# Reshaping a minibinder against a pneumococcal protein

The starting design is a 93-residue minibinder that rests its first and third helices against a loop-rich patch of the fucolectin-related protein from Streptococcus pneumoniae serotype 4.

Target: GSHMASTPDKFNDGNLNIAYAKPTTQSSVDYNGDPNRAVDGNRNGNFNSGSVTHTRADNPSWWEVDLKKMDKVGLVKIYNRTDAETQRLSNFDVILYDNNRNEVAKKHVNNLSGESVSLDFKEKGARYIKVKLLTSGVPLSLAEVEVFRES

Starting design: NELQAALDEIRSLKRELHSLLEESVDTSDPAVRRKLRRSAEALLAIIKERLEGVAGSGSEEARNLAEQEARQLKQMEKFFAYIDKEEAARAAQ

The predicted pose of the binder on its target:
């Protein structure tokens, strides 16, 4: 399955977002930016619209979704906050874990070239997907994290 | 307020629609899948009607928010074609 903003989504033709409405956690919560905001189906990155997550300045900050079962993870799309502090989503890892919390894949992102990044995990089997800033003392904000079975 | 309540209801219905679609892919029983598919179509129609109601309330805010929700809904609609394609592939075995 796939929508949105002025930028076409070239990787989202009919794929189902398996992260949608799934359980989430993160390192902490600031400004009522609860972790489920990143899986509520709303890509709007304006924090005041109410759909952007926010942690405190943790050491380090992280966010995670539980797909509730082992599933096929192809494309992971991560949408940033857009109204302020957009540089905070930099120098981060996206990590996939299996049912037993073993790391099964990891990709590093230095910077986003726009409002989002797409990562192809080649349909790796995983249950948990974590976004982890490598810089300590920086809050983490995410507008949306979408997970698609097919690359 | 009434706008927010209407949008919250639409969002709840969209979560239900997504659950039906995900289950339809996961089930191996064709009769169950067909039933889920019909339920999803009916729910989609309800959601569209509710979005038209919000957009028709007359305020620019309501129209913009309804459009935002409708864009998200279109992604789920594309998944109907995916399900139909998968059904056809399984029937050919």
């Amino acid at each position: 399955g796939s929508h949105m903003a002025s930028t076409p989504d070239k990787f989202n033709d009919g794929n189902l977002n398996i992260a949608y409405a799934k359980p989430t956690t993160q390192s902490s919560v600031d400004y009522n930016g609860d972790p489920n905001r990143a899986v509520d189906g709303n890509r709007n990155g304006n924090f005041n619209s109410g759909s952007v997550t926010h942690t405190r300045a943790d050491n380090p900050s992280w966010w995670e979704v539980d797909l509730k079962k082992m599933d096929k993870v192809g494309l992971v799309k991560i949408y940033n906050r857009t109204d302020a502090e957009t540089q905070r989503l930099s120098n981060f890892d996206v990590i996939l874990y299996d049912n037993n919390r073993n790391e099964v894949a990891k990709k590093h992102v230095n910077n986003l070239s726009g409002e989002s990044v797409s990562l192809d995990f080649k349909e790796k089997g995983a249950r948990y997907i974590k976004v982890k800033l490598l810089t300590s003392g920086v809050p983490l904000s995410l507008a949306e994290v979408e997970v698609f079975r097919e690359s | 307020n009434e706008l927010q309540a209407a949008l919250d209801e639409i969002r709840s219905l969209k979560r239900e629609l997504h659950s039906l679609l995900e289950e339809s892919v996961d089930t191996s029983d064709p009769a169950v899948r067909r039933k889920l598919r019909r339920s999803a179509e009916a729910l989609l129609a309800i959601i569209k009607e509710r979005l038209e109601g919000v957009a028709g309330s007359g305020s620019e805010e309501a129209r913009n928010l309804a459009e935002q929700e409708a864009r998200q809904l279109k992604q789920m609609e594309k998944f109907f074609a995916y399900i139909d394609k998968e059904e056809a592939a399984r029937a050919a075995q």

Binder Arg15, His18, Met76 and Phe79 gather around target Leu16 and Tyr20, while binder Glu22 and Asp26 form salt bridges with target Lys22 and Arg149, respectively. All structures and binding effects here are computed predictions, not measurements. Each design makes swaps in the incumbent, the best binder so far.

## 1. Gln68Arg

Q: Binder Gln68 grazes target Asn42. What does arginine do here?

A: It is predicted to bind worse. No reliable pose emerges, leaving the reason unclear.

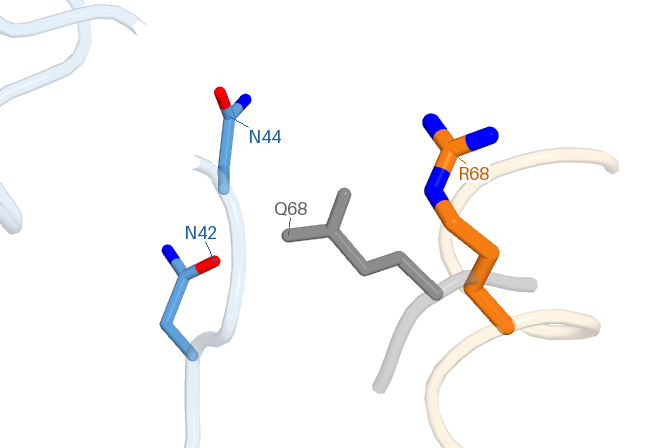
Gln68Arg near target Asn42 and Asn44, with the old side chain gray, the new one orange and target residues blue. Here and below, any dashes link polar atoms that lie close in one sampled model; the discussion ignores those that don't recur across predictions.

## 2. Arg15Glu + Glu22Asp + Gln75Glu + Lys78Phe

Q: Binder Arg15 lies against target Tyr20 and Ala21, and binder Glu22 pairs with target Lys22. Binder Gln75 has no steady partner, and Lys78 skims target Asp13 and Gly14. What if all four change?

A: The set is expected to hurt. Its placement is uncertain, and no single swap can be blamed.

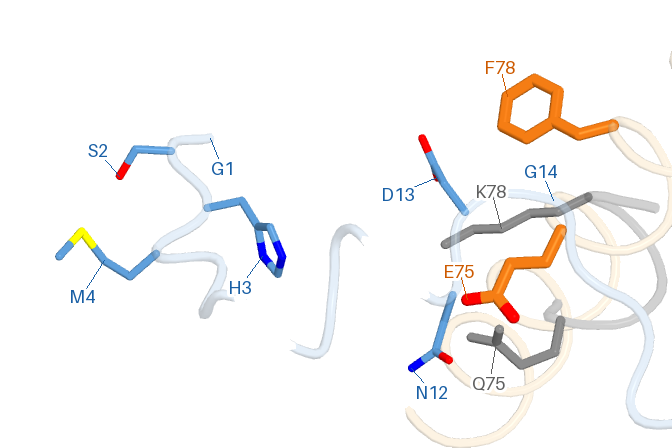
Gln75Glu and Lys78Phe, with target Asn12, Asp13 and Gly14.

## 3. Glu22Val

Q: Binder Glu22 touches target Leu16 as well as Lys22. How does valine compare?

A: Binding is predicted to be weaker, with no dependable pose. Losing the salt bridge is a plausible cause.

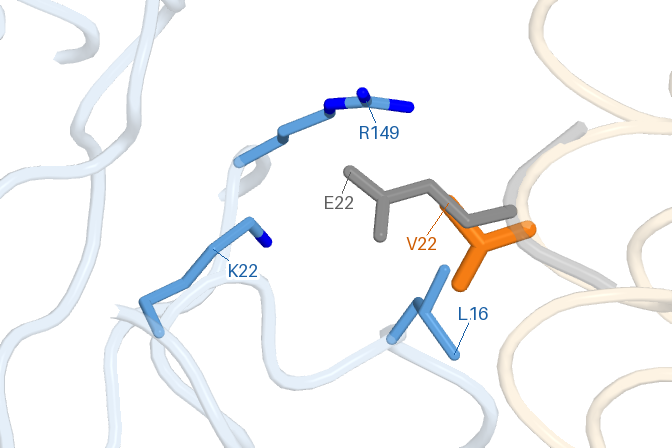
Glu22Val overlaid on the incumbent's pose, with target Leu16, Lys22 and Arg149.

## 4. Arg15Lys + His18Arg + Gln72Trp + Tyr82Asn

Q: Binder Arg15 and His18 both meet target Tyr20, while binder Gln72 and Tyr82 hydrogen-bond to target Gly41 and Glu150, respectively. How does replacing them go?

A: The combination is computed to be unfavorable. It cannot be placed reliably, perhaps because several contacts are disturbed together.

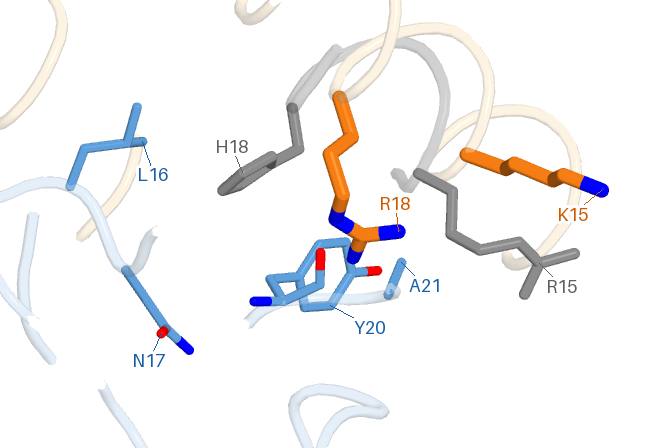
His18Arg and Arg15Lys overlaid on the incumbent's pose, with target Leu16, Asn17, Tyr20 and Ala21.

## 5. Gln72Val

Q: Binder Gln72 hydrogen-bonds to the backbone of target Gly41. What happens with a nonpolar side chain?

A: This design is predicted to bind better and becomes the incumbent. Val72 nestles against target Tyr20 and Gly41, suggesting that hydrophobic packing outweighs the lost bond.

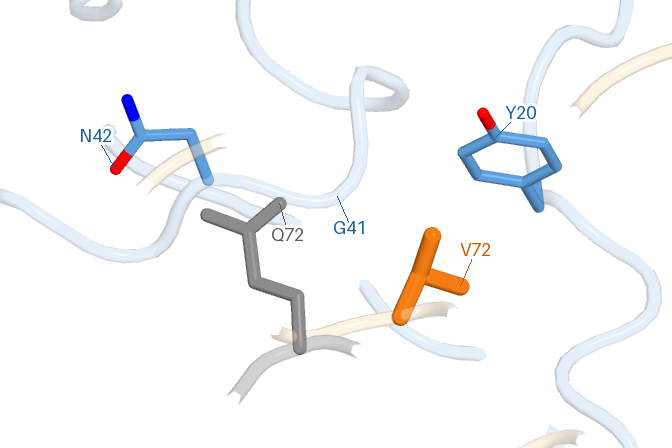
Gln72Val, with target Tyr20, Gly41 and Asn42.

## 6. Val25Arg

Q: Binder Val25 just reaches target Arg149. What comes of putting another arginine there?

A: The swap is expected to help, and it is kept. Arg25 lies along target Arg149, so added packing may offset the repulsion between like charges.

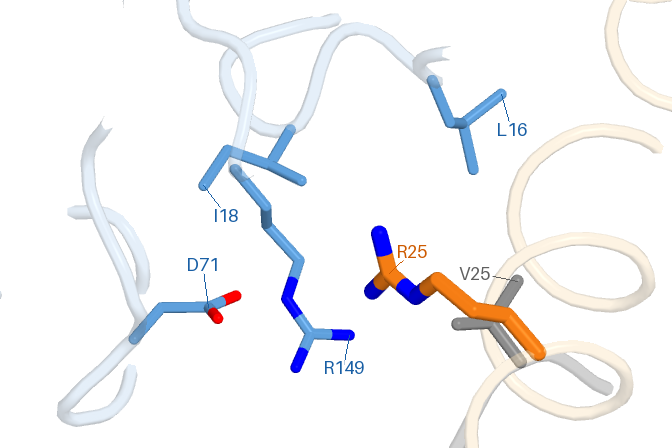
Val25Arg, with target Leu16, Ile18, Asp71 and Arg149.

## 7. Arg11Glu

Q: Binder Arg11 brushes target Tyr20. Does reversing its charge matter?

A: It is predicted to be very harmful, leaving no trustworthy pose. That faint contact does not explain the loss, though longer-range electrostatics might.

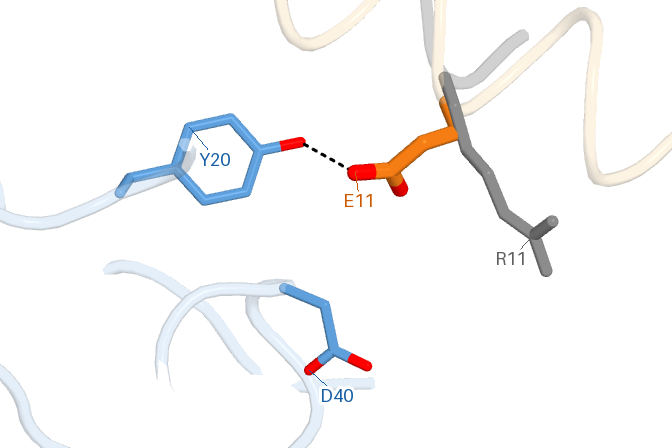
Arg11Glu, with target Tyr20 and Asp40.

## 8. Lys14Leu

Q: Binder Lys14 also grazes target Tyr20. How does leucine fare?

A: The design is predicted to bind far more tightly and takes over as incumbent. Leu14 still only brushes the ring, but binder Gln68 gains a hydrogen bond to the target Gly41 backbone, and binder Phe79 regains target Gly14. The benefit may be indirect, as the local contact does not explain it.

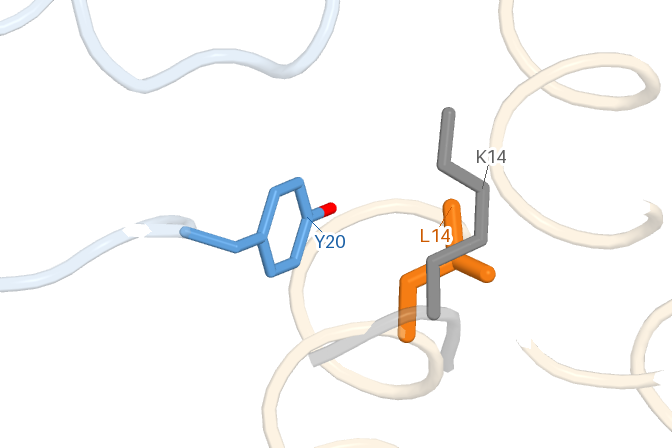
Lys14Leu beside target Tyr20.

## 9. Arg25Val + Glu69Tyr + Met76Phe + Lys78Arg

Q: Binder Arg25, Met76 and Lys78 touch target Arg149, Tyr20 and Asp13, respectively, while binder Glu69 has no steady partner. What do these four swaps do?

A: Together they are predicted to bind worse. The binder shifts, Arg78 reaches target Phe11, and binder positions 72 and 76 lose target Tyr20, which may account for the decline.

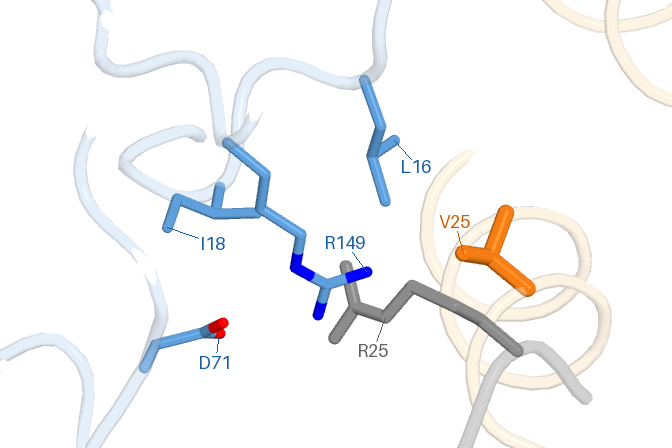
Arg25Val, with target Leu16, Ile18, Asp71 and Arg149.

## 10. Lys78Arg

Q: Binder Lys78 rests on target Asp13. What about arginine alone?

A: It is predicted to be harmless but no real gain, so lysine stays. Arg78 keeps the same charge and partner, probably why little changes.

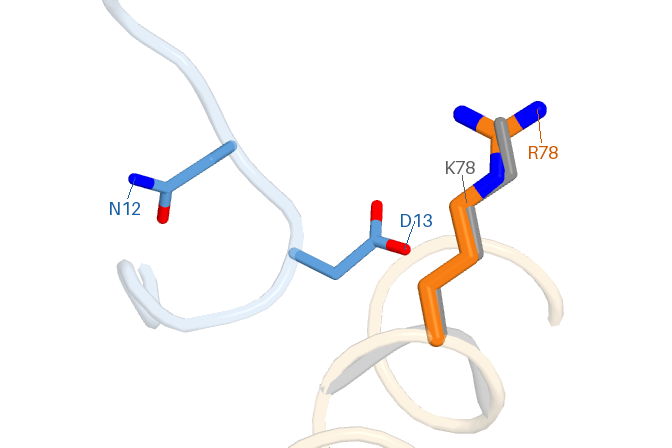
Lys78Arg, with target Asn12 and Asp13.

## 11. Glu22Arg

Q: Binder Glu22 pairs with target Lys22 but also sits near target Asp71, a like charge. How does a positive residue do?

A: The reversal is computed to be strongly unfavorable, with no convincing pose. It probably turns attraction to target Lys22 into repulsion.

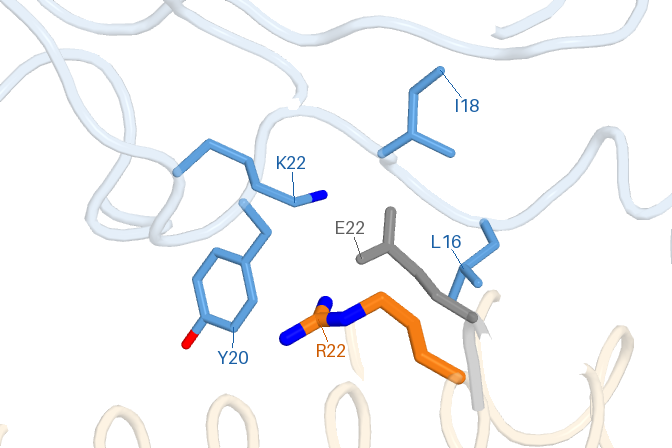
Glu22Arg, with target Leu16, Ile18, Tyr20 and Lys22.

## 12. Leu14Trp + Arg25Met + Gln68Thr + Met76Ile

Q: Binder Leu14 skims target Tyr20 and binder Met76 leans on it. Binder Arg25 meets target Arg149, and binder Gln68 bonds to target Gly41. What follows from swapping them all?

A: Much weaker binding is predicted. Met25 touches target Leu16 and Arg149, and binder Thr68 keeps the bond, but the pose shifts. Binder positions 72 and 76 leave target Tyr20, and binder Phe79 leaves target Leu16, a likely costly loss of packing.

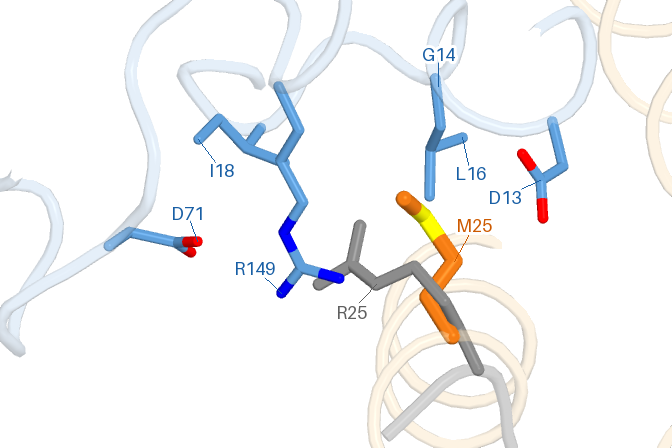
Arg25Met, with target Leu16, Ile18, Asp71 and Arg149.

## 13. Met76Phe

Q: Binder Met76 sits against target Tyr20. Does an aromatic ring change things?

A: Predicted binding is about the same, and methionine stays. Phe76 touches target Leu16 and Tyr20, so either side chain seems able to fill this space.

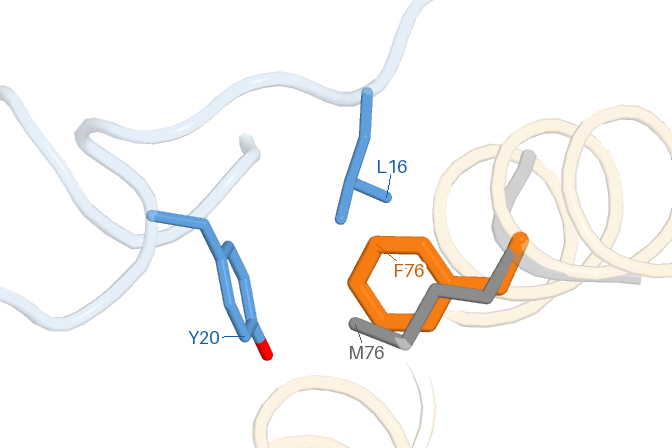
Met76Phe, with target Leu16 and Tyr20.

## 14. Leu21Tyr

Q: Binder Leu21 presses on target Leu16. What does tyrosine bring?

A: It is expected to hurt badly, and the binder's position becomes uncertain. A larger, more polar side chain may suit this hydrophobic contact poorly.

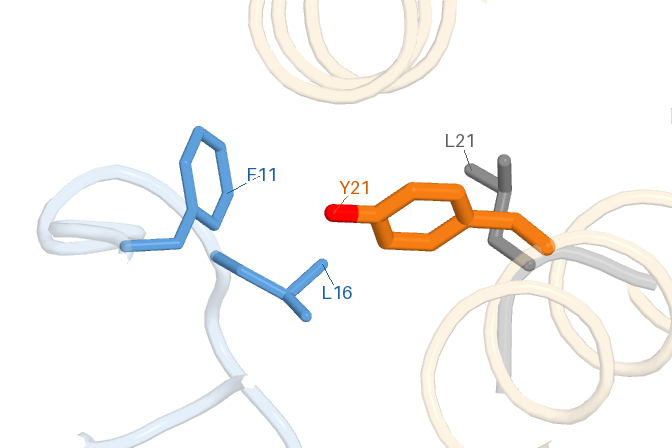
Leu21Tyr, with target Phe11 and Leu16.

## 15. Arg15Val + Leu21Tyr + Glu22Ile + Arg25Leu

Q: These binder positions contact target Ala21, Leu16, Lys22 and Arg149, in that order. How does tyrosine fare with three nonpolar neighbors?

A: The design is predicted to bind worse than the incumbent. Tyr21 and Ile22 both reach target Leu16, so tyrosine can fit in this setting. The missing salt bridge and looser contacts at binder positions 15 and 25 may contribute to the loss.

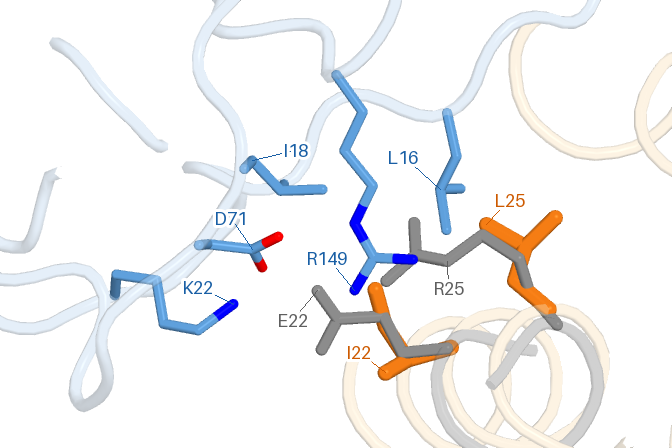
Arg25Leu and Glu22Ile, with target Leu16, Ile18, Lys22 and Arg149.

## 16. His18Asn + Ser19Glu + Tyr82Lys + Ile83Leu

Q: Binder His18 contacts target Leu16, Asn17 and Tyr20, and binder Tyr82 covers target Asp13 and Gly14. Binder Ser19 and Ile83 lack steady partners. What is the combined effect?

A: The set is computed to be favorable and is kept. Asn18 preserves histidine's contacts, Glu19 grazes target Lys68, and binder Lys82 hydrogen-bonds to target Asn15. Binder Glu22 adds a salt bridge to target Lys69. These polar contacts may explain the gain, but no swap can be credited alone.

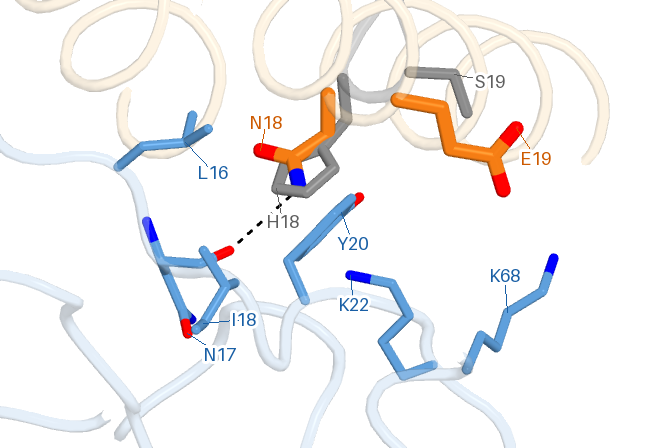
His18Asn and Ser19Glu, with target Leu16, Asn17, Tyr20 and Lys68.

## What this target wants

Design 16 is the overall best, predicted to bind far better than the start. It carries Lys14Leu + His18Asn + Ser19Glu + Val25Arg + Gln72Val + Tyr82Lys + Ile83Leu.

Final design: NELQAALDEIRSLLRELNELLEESRDTSDPAVRRKLRRSAEALLAIIKERLEGVAGSGSEEARNLAEQEARVLKQMEKFFAKLDKEEAARAAQ

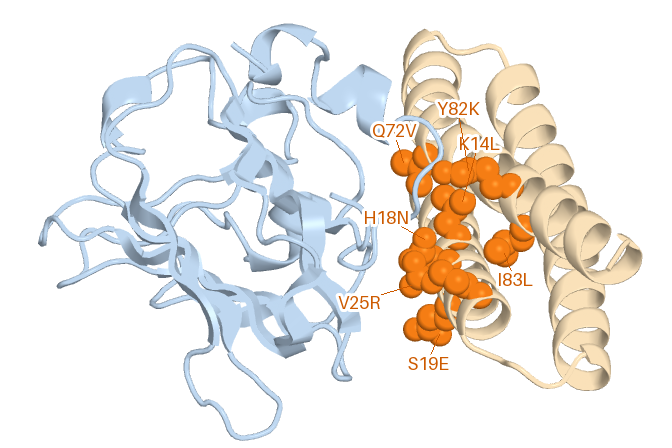
The final complex, with the target pale blue, the binder pale orange and side chains changed from the start as orange spheres.

The predictions favor a hydrophobic cover over target Leu16 and Tyr20, built from binder Leu14, Leu21, Val72, Phe79 and either methionine or phenylalanine at 76. Hydrogen bonds to the target backbone come from Gln68 and from asparagine or histidine at binder position 18.

Around that center, they favor binder Glu22 facing target Lys22 and Lys69, and binder Arg25, which ends up paired with target Asp71. Lysine or arginine serves at binder position 78, beside target Asp13.

They argue against removing or reversing the binder's charge at 22, placing glutamate at 11, tyrosine at 21 or arginine at 68, and making combinations that pull the third helix off target Tyr20.